A lysine on a surface loop of N(G),N(G)-dimethylarginine dimethylaminohydrolase 1 meets two helices of a 92-residue minibinder at once. Around it, the target presents a helix and a strand that mix charged side chains with small nonpolar ones. Every structure here, and every gain, loss or tie, is computed rather than measured.

Target sequence: MAGLGHPAAFGRATHAVVRALPESLGQHALRSAKGEEVDVARAERQHQLYVGVLGSKLGLQVVELPADESLPDCVFVEDVAVVCEETALITRPGAPSRRKEVDMMKEALEKLQLNIVEMKDENATLDGGDVLFTGREFFVGLSKRTNQRGAEILADTFKDYAVSTVPVADGLHLKSFCSMAGPNLIAIGSSESAQKALKIMQQMSDHRYDKLTVPDDIAANCIYLNIPNKGHVLLHRTPEEYPESAKVYEKLKDHMLIPVSMSELEKVDGLLTCCSVLINKKVDS

Starting binder: MELTPEQRAEAERIYRRFYKAIKLGKQTPYGIVGPDEVDADDDLTDEERADFNAIAKKHKLRFESVAREYGETGDEEELQRKLWELVADIVQ

The starting binder is the first lead and makes most of its contacts through helix 3.

## Variant 1: K58Q/H59S/L61M

On binder helix 3, Lys58 hydrogen-bonds to the backbone of target Asp160, His59 grazes target Lys159, and Leu61 nestles among target Ala151, Glu152, Ala155, Val163 and Thr165. The predicted effect of K58Q/H59S/L61M on binding is unfavorable. The variant has no reliable placement on the target. Flexible methionine may fill the patch less well than leucine, but any of the three mutations could be responsible.

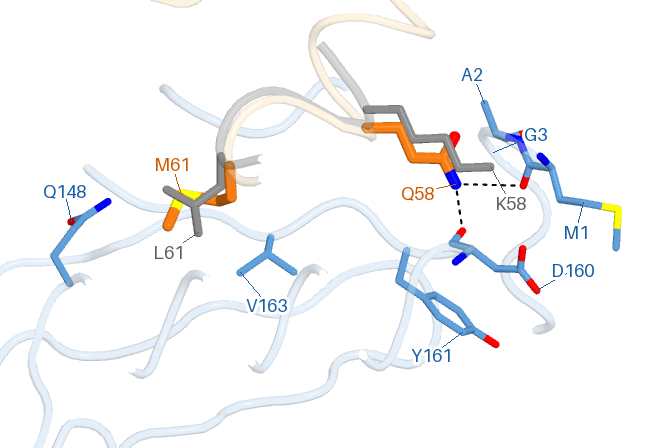
L61M and K58Q near target Gln148, Asp160, Tyr161 and Val163, with old side chains gray, new ones orange and target residues blue. Throughout, dashed lines are the polar contacts of just the one model drawn; some don't hold up in repeat predictions, and the text doesn't count them.

## Variant 2: E64F

Binder Glu64, on helix 3, has no lasting target contact. The computed binding outlook for E64F is positive, and it becomes the current lead. Phe64 rests against target Gln148, while binder Lys60 gains packing and a hydrogen bond with target Ser164. The ring probably buries extra surface, and removing an acid near target Glu152 may also help.

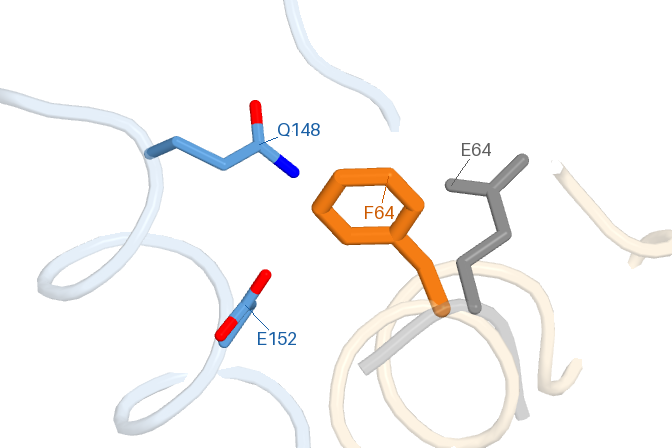
E64F with target Gln148 and Glu152.

## Variant 3: R8E/F64Q/R68S

Binder Arg8, on helix 1, does not engage the target. On helix 3, Phe64 touches target Gln148, and Arg68 forms a salt bridge with target Glu152 while lying near target Arg149. With R8E/F64Q/R68S in place, the binder is predicted to hold far more loosely. No convincing complex emerges. Losing both ring and salt bridge is a plausible cause, though the charge reversal may contribute.

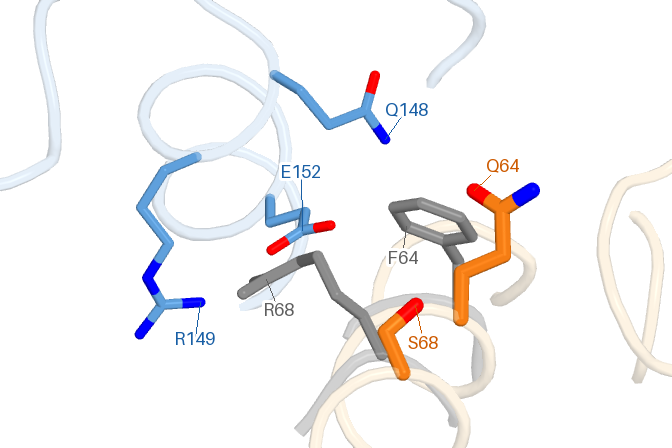
F64Q and R68S with target Gln148, Arg149 and Glu152.

## Variant 4: F18L

Phe18 lies on binder helix 1, without a consistent target partner. In brief, the prediction for F18L is much worse. The binding geometry becomes uncertain, which interface contacts do not explain. The ring may support the binder's own fold.

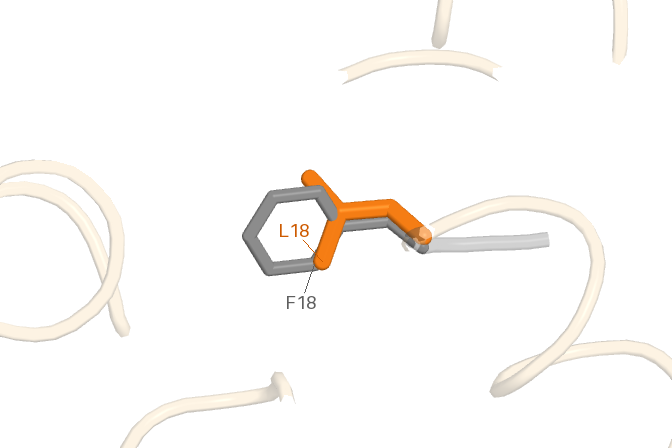
F18L, with no target residue near enough to show.

## Variant 5: K58Q/R62P

On helix 3, Lys58 leans on target Asp160, while Arg62 lies across target Ala155 and Lys159 and pairs with target Asp156. The modelled effect of K58Q/R62P on binding is strongly unfavorable. The binder no longer settles into a clear position. Proline cannot form the salt bridge and probably distorts the helix, although its effect is not separated from that of K58Q.

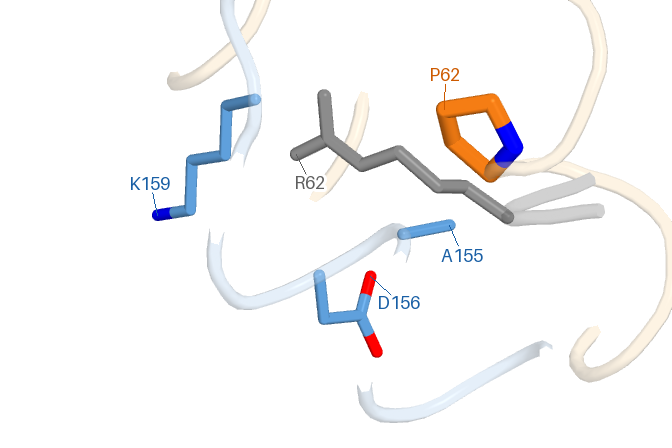
R62P laid onto the earlier design's pose, with target Ala155, Asp156 and Lys159.

## Variant 6: L24A/Y30Q/P35I

Binder Leu24 on helix 1, Tyr30 in the following loop and Pro35 on helix 2 all lack stable target contacts. For L24A/Y30Q/P35I, the predicted outlook is strongly positive, and all three mutations enter the current lead. Only Gln30 reaches the target, lying against Met204. That contact may extend the interface, or the mutations may together reshape the loop region; none can be credited alone.

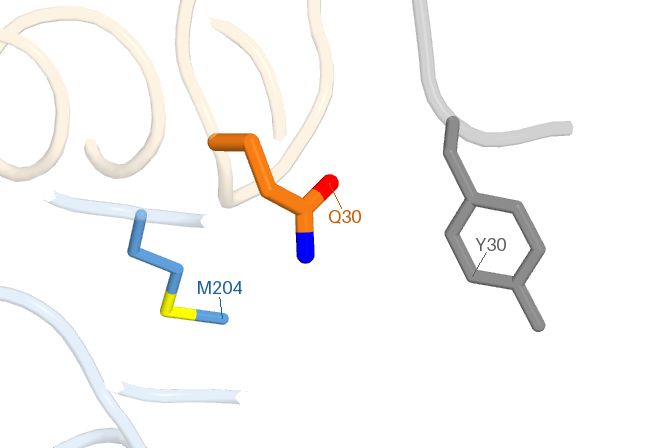
Y30Q with target Met204, the old binder laid onto the new pose.

## Variant 7: R62G

Arg62 on binder helix 3 still bridges to target Asp156 and covers target Ala155 and Lys159, despite sharing the lysine's charge. Once R62G is made, expected binding is far weaker. No dependable bound arrangement is found. This single mutation suggests that the arginine's contacts, its support of the helix, or both matter, since glycine, like proline, supplies neither.

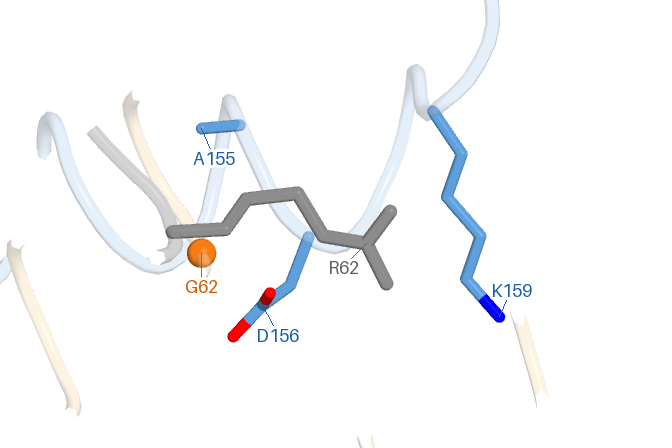
R62G laid onto the earlier design's pose, with target Ala155, Asp156 and Lys159.

## Variant 8: L61Y/S65N/R68K

Along helix 3, Leu61 occupies the patch around target Ala155 and Val163, while Ser65 and Arg68 hold target Glu152 by a hydrogen bond and a salt bridge, respectively. The computed verdict on L61Y/S65N/R68K is far worse. The complex is poorly defined. Tyrosine may be too bulky for the patch, and the other mutations may disturb the polar pairing, even though lysine keeps the charge.

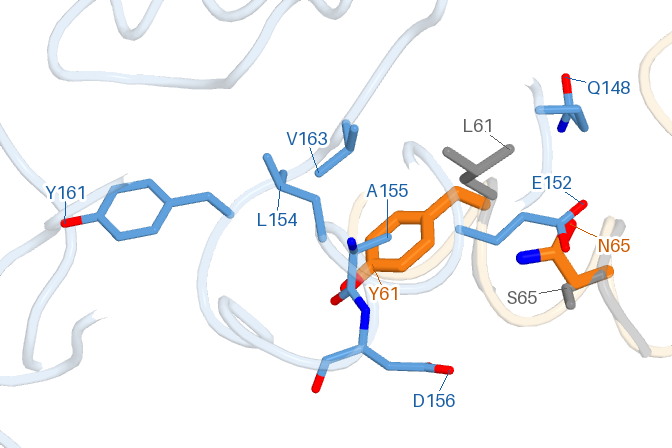
L61Y and S65N laid onto the earlier design's pose, near target Glu152, Ala155, Asp156 and Val163.

## Variant 9: D39F/K82R

Neither Asp39 on binder helix 2 nor Lys82 on helix 4 stays in touch with the target. The predicted effect of D39F/K82R on binding is favorable, and the current lead takes both. The new side chains form no steady contacts either, leaving the gain unexplained at the interface. An effect on the binder's fold is possible.

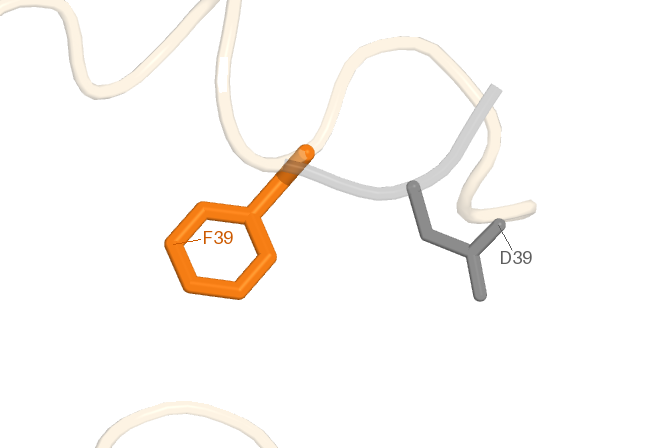
D39F, with no target residue close enough to draw.

## Variant 10: R68E

Binder Arg68, on helix 3, is attracted by target Glu152 but sits near the positive target Arg149. The modelled binding outlook for R68E is negative. Glu68 loses the salt bridge and brings its own negative charge close to target Glu152, without pairing with Arg149. The target's acid appears to set the charge preference here.

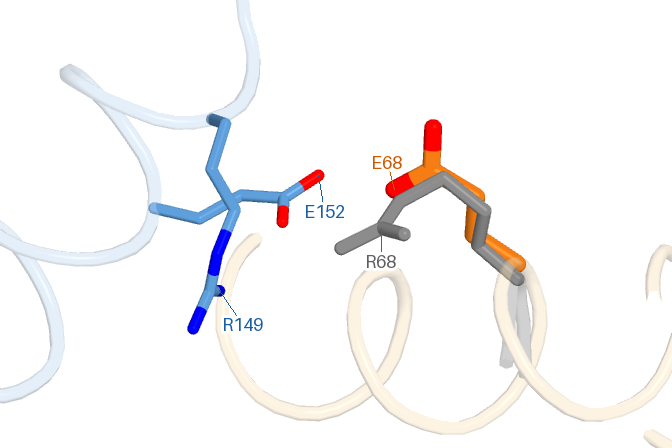
R68E with target Arg149 and Glu152.

## Variant 11: K57R/D89E

Lys57 on helix 3 forms a salt bridge with target Asp206, as Asp89 on helix 4 does with target Lys159. Carrying K57R/D89E, the binder is predicted to bind about as before, so the current lead stays. Both bridges survive, and Arg57 adds another to target Glu137. These positions seem to tolerate longer side chains of the same charge.

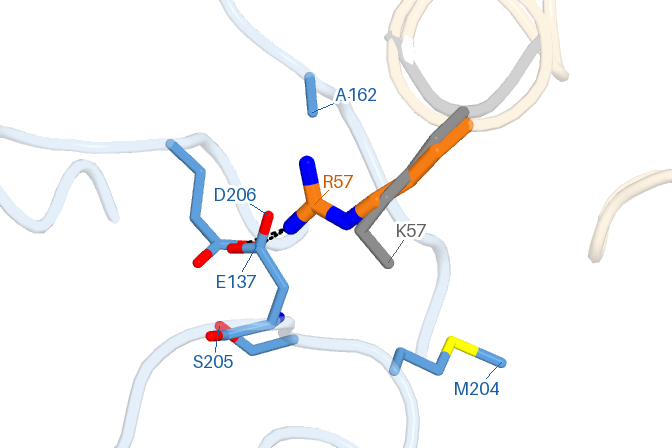
K57R with target Glu137, Asp206 and their neighbors.

## Variant 12: K58M/R62H/R68H

On helix 3, Lys58 now touches target Asp160 and Tyr161, while Arg62 and Arg68 pair with target Asp156 and Glu152, respectively. In short, K58M/R62H/R68H is computed to be much worse. Its position on the target is unresolved. Histidine, short and mostly uncharged, probably sustains neither salt bridge, and methionine removes a further positive charge facing an acidic surface.

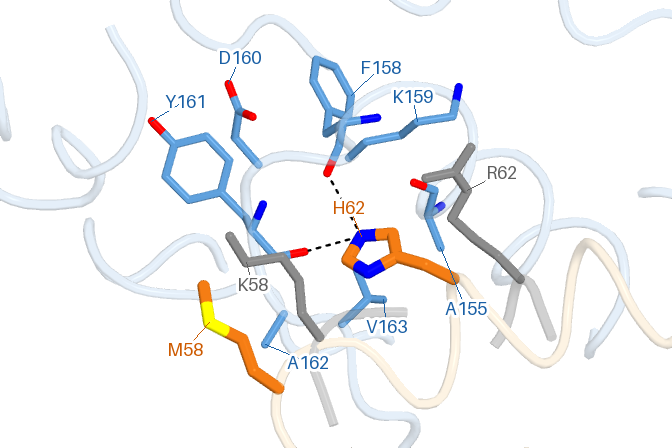
R62H and K58M near target Ala155, Lys159, Asp160 and Tyr161.

## Variant 13: K57R

Binder Lys57, the helix 3 partner of target Asp206, now changes alone. The predicted effect of K57R on binding is essentially null, and the mutation is not kept. Arg57 again reaches both target Asp206 and Glu137. The extra salt bridge may only repay the cost of taking charged groups out of water.

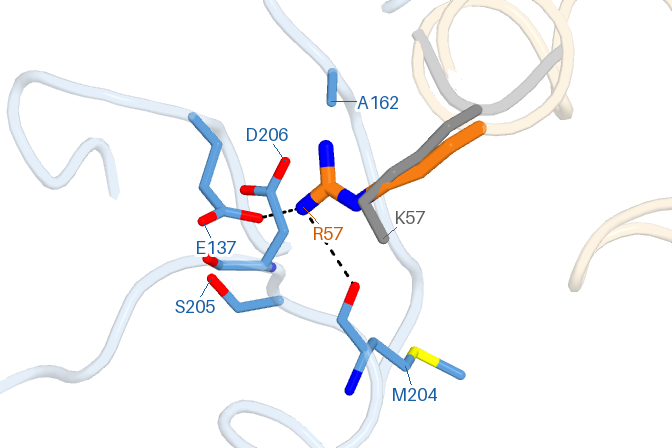
K57R with target Glu137, Ala162, Met204, Ser205 and Asp206.

## Variant 14: K60W/L61W

On helix 3, Lys60 hydrogen-bonds to target Ser164, and Leu61 fits against target Ala151, Ala155 and Val163. The computed outlook for K60W/L61W is strongly negative. No trustworthy binding mode results. Two large rings may crowd the target's helix and strand, and the lysine's hydrogen bond is probably lost.

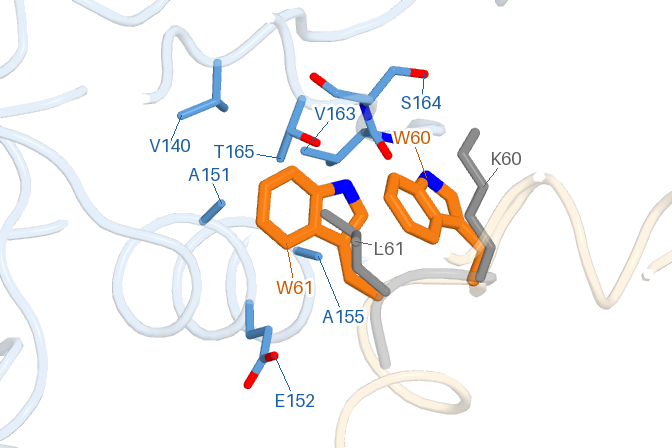
L61W and K60W laid onto the earlier design's pose, near target Ala151, Ala155, Val163 and Ser164.

## What the target favors

The best design is variant 9, which carries L24A/Y30Q/P35I/D39F/E64F/K82R. It is predicted to bind far better than the start, with a confidently modelled interface.

Final binder: MELTPEQRAEAERIYRRFYKAIKAGKQTPQGIVGIDEVFADDDLTDEERADFNAIAKKHKLRFFSVAREYGETGDEEELQRRLWELVADIVQ

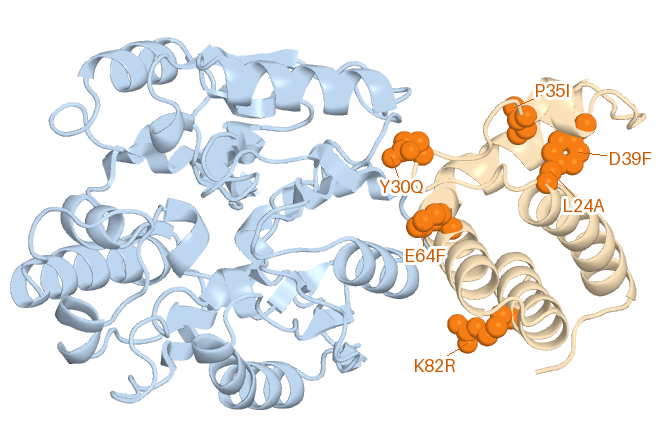
The final complex, with the target pale blue, the binder pale orange and side chains that differ from the start as orange spheres.

The predictions favor an interface carried by binder helix 3. Leucine at 61 suits the small nonpolar patch of target Ala151, Ala155 and Val163, although its replacements all come with other mutations. Arginines at 62 and 68 complement target Asp156 and Glu152, and phenylalanine at 64 covers target Gln148.

Around this center, binder Ser65 hydrogen-bonds to target Arg149 and Glu152, Lys60 to target Ser164, and Lys58 rests on target Asp160 and Tyr161. Lysine or arginine at 57 serves target Asp206, and either acid at 89 serves target Lys159. Positions outside this face also matter, for less certain reasons: in the final model, binder Pro29 touches target Gln148, while binder Gln30 is no longer among the steady contacts.

The predictions argue against glycine or proline at binder position 62, an acid at 68, and shrinking Phe18 to leucine. With less certainty about individual mutations, they also disfavor bulky aromatics at 60 and 61 and stripping positive charge from helix 3.